Our target was a putative pectin degradation protein from Actinomycetes. The site of interest was a short stretch of strand and the loops beside it, and the binder was a 93-residue minibinder that faced this site with two helices.

The target had this sequence: MTTEHTPGAGPLPGRPKAYRFDQMPVELLTPGLSRSGIRSDGSLVTINWFEPGFRSSGQHSHPFDQLSFVLSGTLEFFVGDEVYVLEAPAVLHIPGDVPHGAQPVGDERVLNIDIFAPVRDDYRALTAYQDAEHADRSPSLQPRQNKE

The binder started out as: MSPQTQRDIERLMAEADRIMSAFVNRVLRDIAQDGATERDYEIGLEQLREFPDYLLKRWAAAGGGGLDEVAARLEALYEEKDRLFRAGYRALQ

Backbone model:
């Protein structure tokens, strides 16, 4: 069945897998904005790095909500006609169907983590490395044995 | 130039093509779906223009060879994507 080979839609490994952020595939969306992804069975998390000087290209919306965390730096969120300036550490809940965009403020690199549920089909490529059929080929943190 | 450097350049160019195409497609999709303004299109033009120098800088920092060839090829790739981006925007108007 072709669904068994659909990247990013397959079953996850049946055992724990741990990653450093630099072990996850990174997509350069545009100069100044890079993204990695990680999913569970019921959620998708994106890890976003904004470089100083990046400017938002507009707003978009989707029917599901999101939690947008700012863990370093300051990120300016445009939500409809309003602006929310989040200095780390902070989180913004954006309801479904509300247009939004974001850009960094100041000279500090921004770490932004967005959480979505359920899993987003449009981000399958970002998480394909996690599929059970591919996971052993992807770098990950190795567990230690209980007795060394 | 060495065969290994030539293979590395081809790998870079394939990646650059995927990245720039994804950028163009994403921006055009957002414009089509959300009724974006001419300002959003102008920002997209500026961002697309930045890819060649950005990618060349990263390639050089990673120790990549063939800088003159890579610069020329990234510029040519940018010109192709710029034409596609502009044509796509006109089709949405």
């Amino acid at each position: 069945m072709t669904t068994e080979h659909t990247p990013g839609a397959g079953p996850l490994p049946g055992r724990p897998k741990a990653y450093r952020f630099d072990q996850m595939p990174v997509e350069l969306l545009t100069p100044g904005l890079s993204r990695s992804g990680i999913r569970s069975d019921g959620s998708l998390v994106t890890i976003n790095w904004f470089e100083p000087g990046f400017r938002s290209s507009g707003q978009h919306s989707h029917p599901f909500d999101q939690l947008s965390f700012v863990l370093s730096g300051t990120l300016e969120f445009f939500v409809g006609d309003e602006v929310y300036v989040l200095e780390a550490p902070a989180v913004l809940h954006i309801p479904g169907d509300v247009p939004h965009g974001a850009q960094p403020v100041g000279d500090e690199r921004v770490l932004n983590i967005d959480i979505f549920a359920p899993v987003r089909d449009d981000y399958r490529a970002l998480t394909a490395y996690q599929d059970a059929e591919h996971a052993d080929r992807s770098p990950s943190l190795q567990p230690r044995q209980n007795k060394e | 130039m060495s065969p290994q450097t030539q293979r590395d350049i081809e790998r870079l160019m394939a990646e650059a093509d995927r990245i720039m195409s994804a950028f163009v497609n994403r921006v055009l999709r957002d414009i089509a779906q959300d009724g974006a303004t001419e300002r959003d299109y102008e920002i997209g033009l500026e961002q697309l223009r930045e890819f060649p120098d950005y990618l060349l800088k990263r390639w050089a920092a990673a120790g990549g060879g063939g800088l003159d060839e890579v610069a020329a090829r990234l510029e040519a790739l940018y010109e192709e994507k710029d034409r596609l981006f502009r044509a796509g925007y006109r089709a949405l108007q």

All the structures and outcomes that follow were predicted by a structural model, so they are plausible but have not been checked by experiment.

At the start, the binder's first helix laid Ile19 against target Leu28 and Phe23 against target Thr30, while its Arg26 hydrogen-bonded to the backbone of target Leu29. The second helix gathered Glu50, Phe51 and Tyr54 around target Pro31 and set Ile43 against target Ser57. Each variant was made from, and compared with, the best design so far, which we'll call the template.

We begin with F51L and L55F, both in the second helix. Binder Phe51 rested on target Leu28, Thr30 and Pro31, whereas Leu55 only grazed Leu28. The pair came out behind in the prediction, and the model could not place the binder with confidence. Leucine may have covered that patch less well than the ring did, though the added bulk at position 55 could also have been responsible.

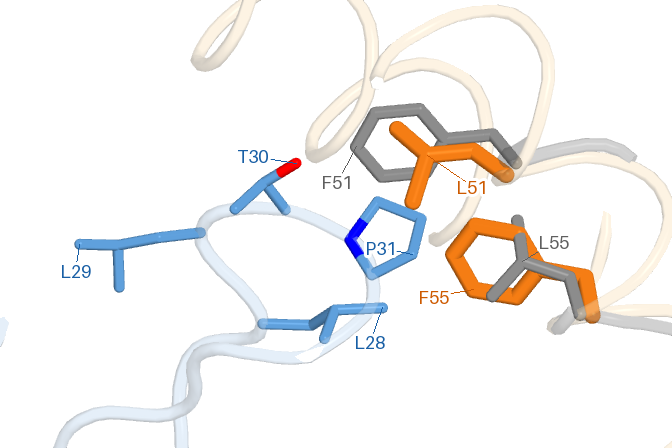
F51L and L55F are laid onto the template's pose near target Leu28 to Pro31, with old side chains in gray, new ones in orange and target residues in blue. Dashes in these pictures mark polar contacts in a single prediction; some don't hold up in repeat predictions, and the text doesn't count them.

The next variant combined E50Y, at a glutamate lying against target Pro31, with L55K, at that same peripheral leucine. Computed binding went down. No reliable pose emerged, so we cannot tell whether the large ring or the new charge was the trouble.

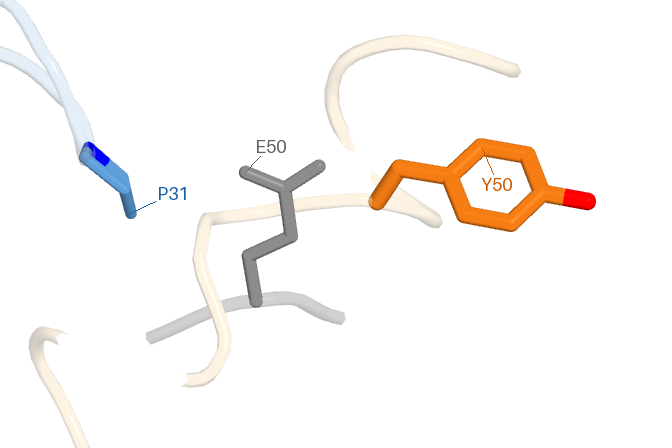
E50Y is shown beside target Pro31, in the template's pose.

Y54W enlarged a binder ring that sat on target Leu28 and Pro31. This substitution was predicted to diminish binding, and the binder's placement became uncertain. Perhaps tryptophan's double ring was too broad for the space that tyrosine occupied.

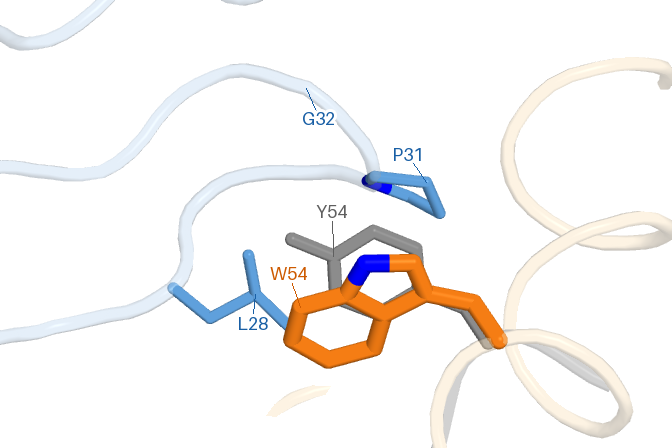
Y54W is overlaid on the template's pose, with target Leu28, Pro31 and Gly32.

F23R and I43N changed one residue in each helix: Phe23, which covered target Thr30, and Ile43, which leaned on target Ser57. By the model, this variant was less likely to bind. It had no well-defined pose, plausibly because nonpolar packing surfaces had given way to side chains that prefer water.

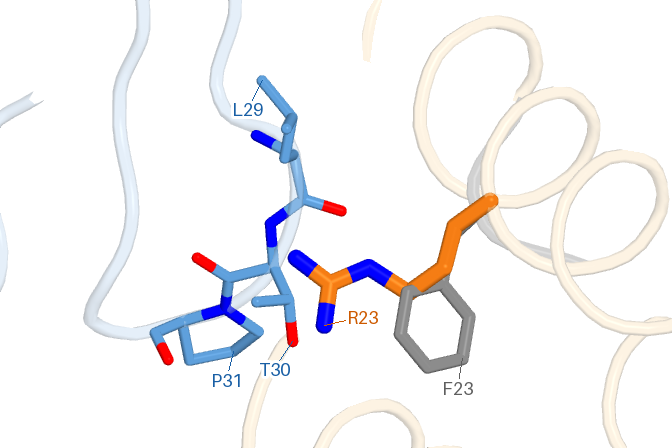
F23R appears in the template's pose, facing target Leu29, Thr30 and Pro31.

Q47N shortened a second-helix side chain by one carbon. The original glutamine only brushed target Thr30, Pro31 and Ser57. Computed binding went up sharply, and this variant became the template. Asn47 hydrogen-bonded to the backbone of target Arg55. Over on the first helix, Asp30 now met target His60, and Asp34 hydrogen-bonded to the backbone and side chain of target Ser61, although binder Phe51 lost touch with target Leu28. The shorter amide probably met the backbone at a distance that let the whole binder settle against the loop.

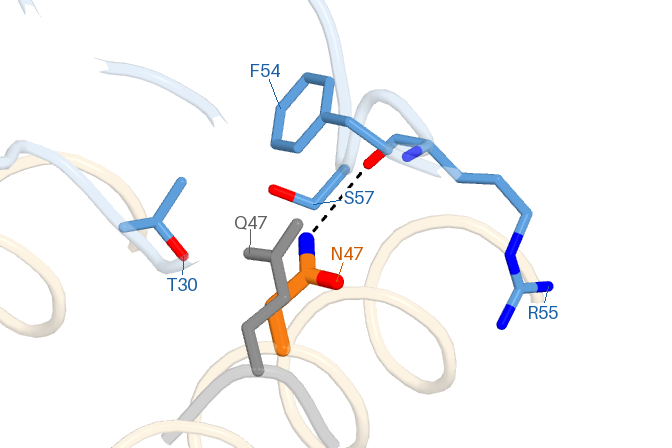
Q47N is shown among target Thr30, Phe54, Arg55 and Ser57.

D30L and D34N replaced those two aspartates. Both touched target His60, and Asp34 also reached target Pro99, besides bonding to Ser61. The pair was computed to be strongly unfavorable. Leu30 still lay against His60, but Asn34 made no lasting contact, and binder Asp40 came away from target Gly58. A carboxylate may accept the serine's hydrogen bonds better than an amide does, although position 34 was never changed alone.

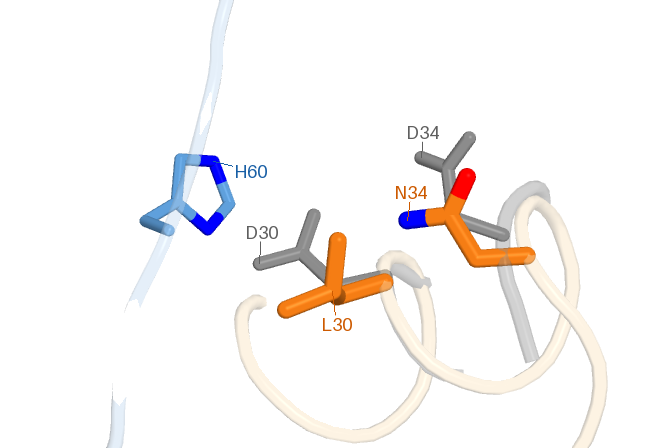
D30L and D34N are shown with target His60, the old binder laid onto the new pose.

E50Q took the charge off the binder glutamate beside target Pro31 while keeping its shape. The variant came out far behind in the prediction. Gln50 still touched the proline, yet distant binder Asp34 lost its hold on target His60 and Ser61. The local contacts don't explain that.

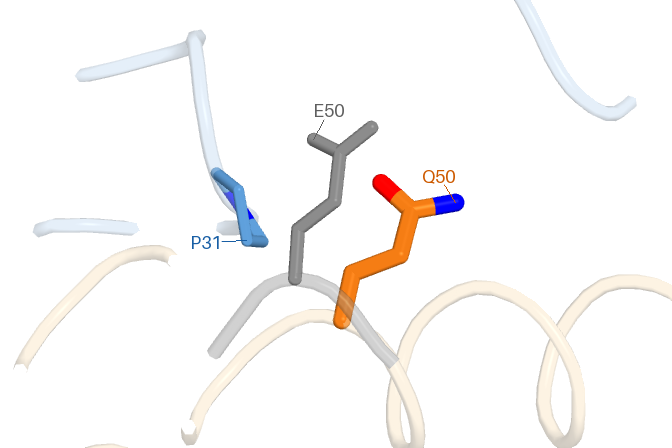
E50Q is shown next to target Pro31.

E46Y and N47Y put tyrosines at two positions that engaged target Arg55, Glu46 through a salt bridge and Asn47 through its backbone hydrogen bond. Together they were predicted to diminish binding. The binder adopted a different pose, with Tyr46 on target Leu28, and Tyr47 against target Pro31, Gly32 and Glu51 and bonded to the backbone of target Pro52. Apparently these contacts did not make up for the lost grip on Arg55.

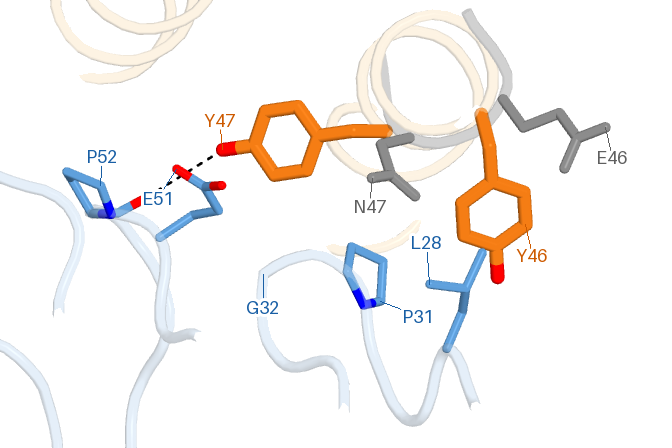
E46Y and N47Y are shown with target Leu28, Pro31, Gly32, Glu51 and Pro52, the old binder laid onto the new pose.

R18A trimmed a first-helix arginine that only skimmed target Glu27. Computed binding fell. The alanine had no consistent contact with the target, so a loose attraction between opposite charges may have been worth something.

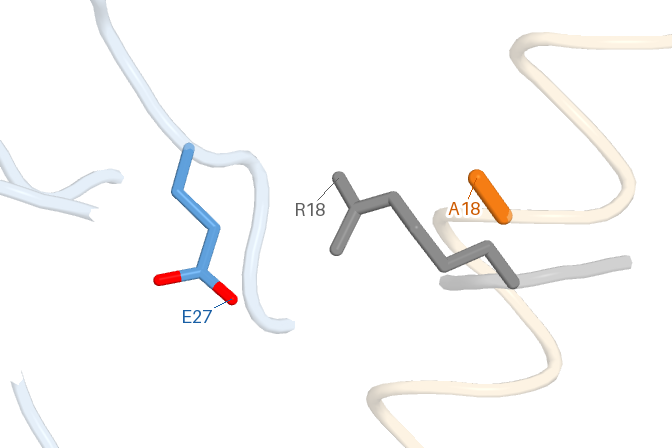
R18A is shown opposite target Glu27.

R18Y changed the same arginine, this time alongside F51V, at the ring resting on target Thr30 and Pro31. The model made this variant much less likely to bind and found no convincing placement for it. As with leucine earlier, a smaller side chain at 51 may have left the patch uncovered, but in both cases a second substitution clouded the reading.

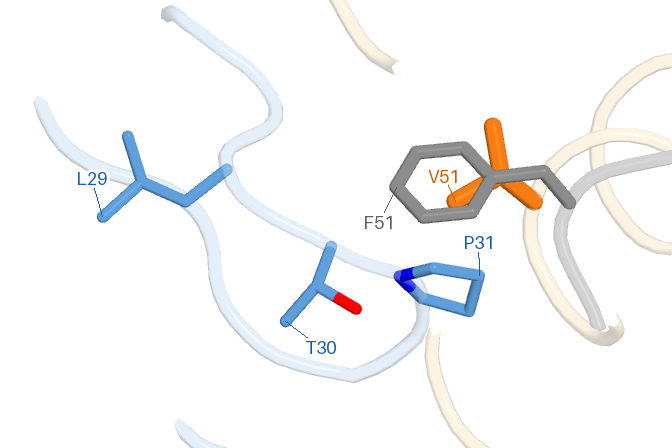
F51V is laid onto the template's pose, by target Leu29, Thr30 and Pro31.

D40I and Y54G altered opposite ends of the second helix's contact face. Asp40 lay along target Ser57 and Gly58, and Tyr54 on target Leu28 and Pro31. Computed binding dropped steeply, leaving no trustworthy pose. Glycine removes the ring and tends to loosen a helix, while isoleucine offers a polar loop no hydrogen bonds, so either could have hurt.

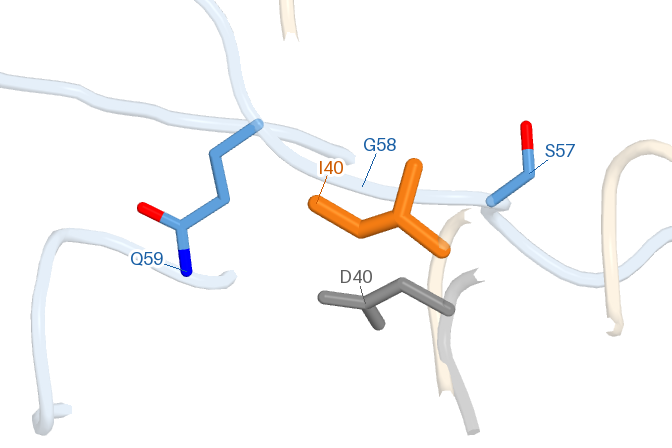
D40I appears in the template's pose, beside target Ser57, Gly58 and Gln59.

D40E lengthened that same aspartate, and N47H put a ring in place of the amide bonded to target Arg55. This pair was predicted to diminish binding greatly. His47 kept the backbone bond, added one to target Thr30 and touched target Phe54, and binder Phe51 regained target Leu28. But Glu40 retained only target Gly58, and binder Asp34 let go of target His60 and Ser61. The larger side chains may have shifted the binder, gaining local contacts at the expense of the far end of the loop.

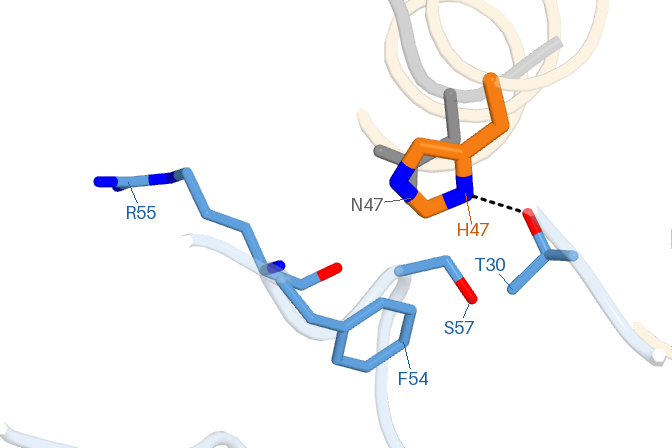
N47H is shown among target Thr30, Phe54, Arg55 and Ser57.

Q33Y replaced a first-helix glutamine that hydrogen-bonded to both the backbone and the side chain of target Ser61. It was computed to be highly unfavorable, and the pose was left in doubt. A rigid ring probably could not reproduce the flexible amide's bonding geometry.

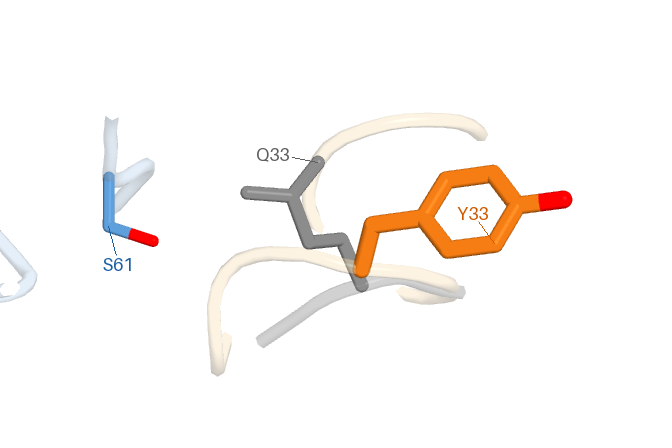
Q33Y is overlaid on the template's pose at target Ser61.

Y54W then came up again, now on the template carrying Asn47, where the tyrosine still covered target Leu28 and Pro31. It fell far behind in the prediction, again without a dependable pose. Seeing this in two backgrounds strengthened the suspicion that tryptophan fitted poorly there.

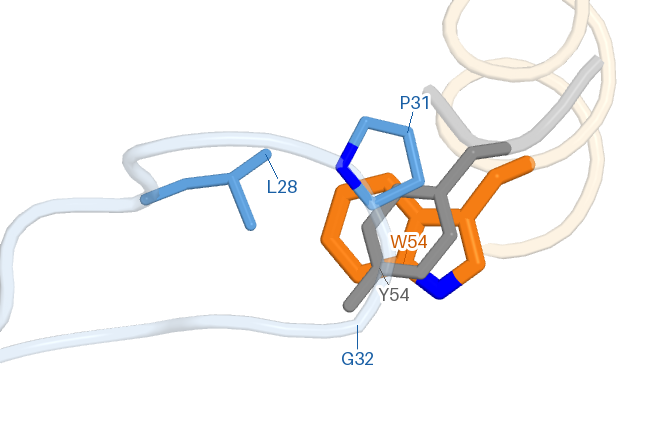
Y54W is shown in the template's pose against target Leu28, Pro31 and Gly32.

R39E reversed a charge in the second helix, where binder Arg39 sat close to target Arg55. The substitution was predicted to boost binding and was carried into the template. Glu39 formed a salt bridge with Arg55, so the likely explanation is that a repulsion had turned into an attraction.

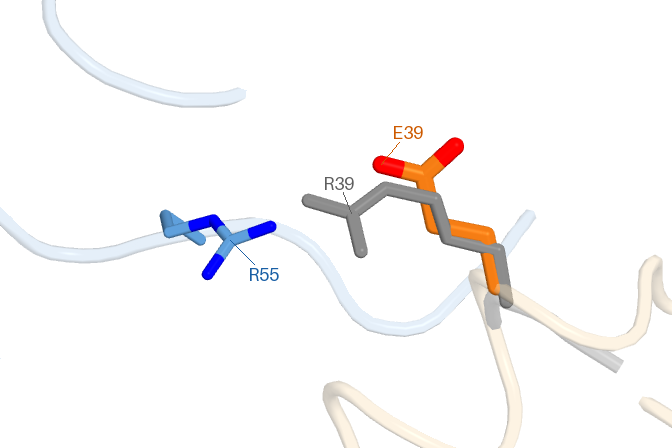
R39E is shown with target Arg55.

F23T swapped the binder ring over target Thr30 for a small polar side chain. By the model, binding became far less likely, and the binder had no assured position. This time the change at 23 stood alone, which suggests that the ring's packing mattered, though threonine's poor fit to helices may have contributed.

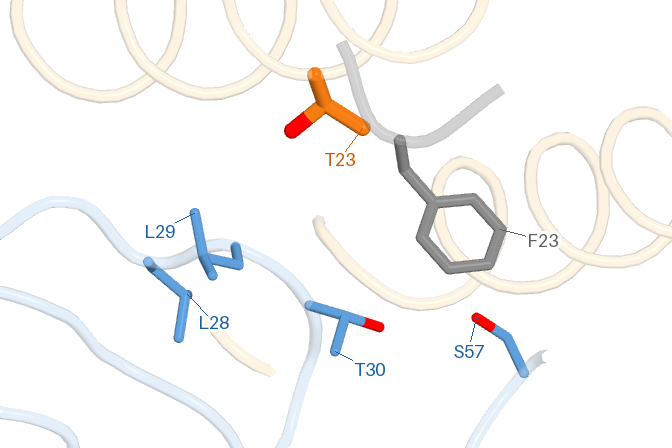
F23T is laid onto the template's pose, near target Leu28, Leu29, Thr30 and Ser57.

I31Y came together with E50A. Binder Ile31 had no regular contact with the target, while Glu50 lay against target Pro31. The variant came out ahead in the prediction, and both substitutions joined the template. Tyr31 hydrogen-bonded to the backbone of target Ser57, and Ala50 still touched the proline. Tyrosine's longer reach may have helped, as may alanine's preference for helices, but neither was tested alone. Position 50 evidently could do without a charge here, so charge loss is a poor explanation for the earlier glutamine result.

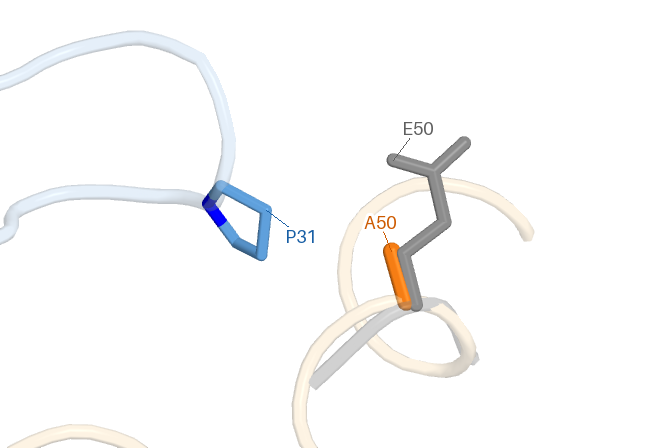
E50A is shown beside target Pro31.

N47E placed a longer, charged side chain where asparagine touched target Thr30 and bonded to the backbone of target Arg55. Computed binding went down by a wide margin. Glu47 hydrogen-bonded to target Ser57 instead. Like the original glutamine, it may have been too long for the spot, and it also lacked the amide's ability to donate a hydrogen bond.

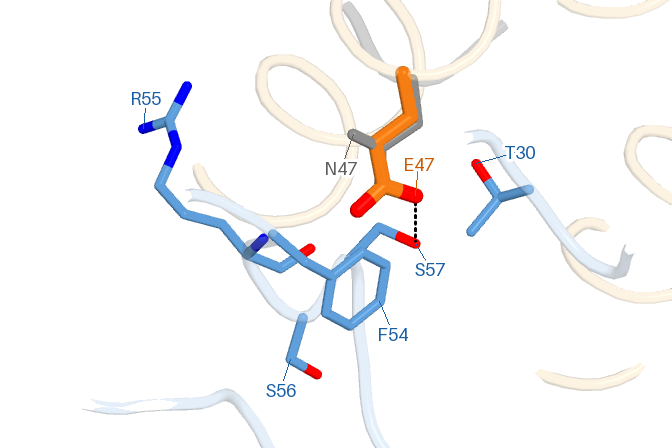
N47E is shown with target Thr30 and Phe54 to Ser57.

The best design overall therefore carried I31Y, R39E, Q47N and E50A. It came out far ahead of the start in the prediction, with a confidently modelled interface.

Its sequence was: MSPQTQRDIERLMAEADRIMSAFVNRVLRDYAQDGATEEDYEIGLENLRAFPDYLLKRWAAAGGGGLDEVAARLEALYEEKDRLFRAGYRALQ

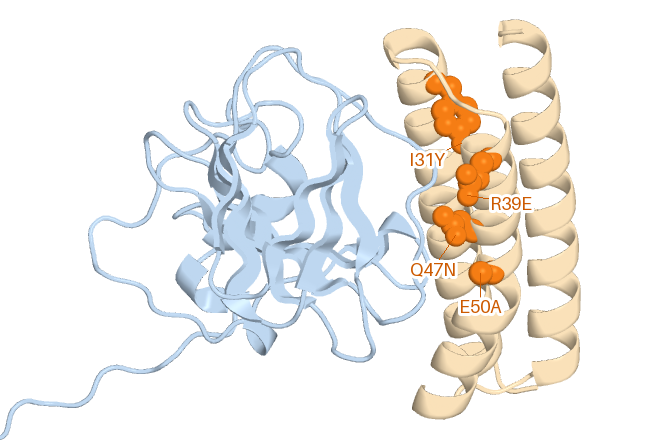
The whole final complex has the target in pale blue and the binder in pale orange, with I31Y, R39E, Q47N and E50A as orange spheres.

So what did this target want from a binder? Along target Leu28 to Pro31, the predictions favored a largely nonpolar cover from binder Ile19, Phe23, Phe51 and Tyr54, with Arg26 bonding to the strand's backbone and alanine sufficing at 50. Along the target loop from Arg55 to Ser61, they favored polar groups of well-matched length: a compact asparagine at binder position 47 for the Arg55 backbone, Gln33 and Asp34 for Ser61, and possibly Tyr31 for the Ser57 backbone. Around the charge of target Arg55, they favored glutamates at binder positions 39 and 46.

The predictions argued against shrinking the binder's aromatic cover, enlarging Tyr54 to tryptophan, removing Arg18, leaving a positive charge at 39, or putting anything larger than asparagine at 47. They also counseled watching the whole interface, since variants that kept or added contacts near a substitution still fell far behind when binder Asp34 came away from target Ser61.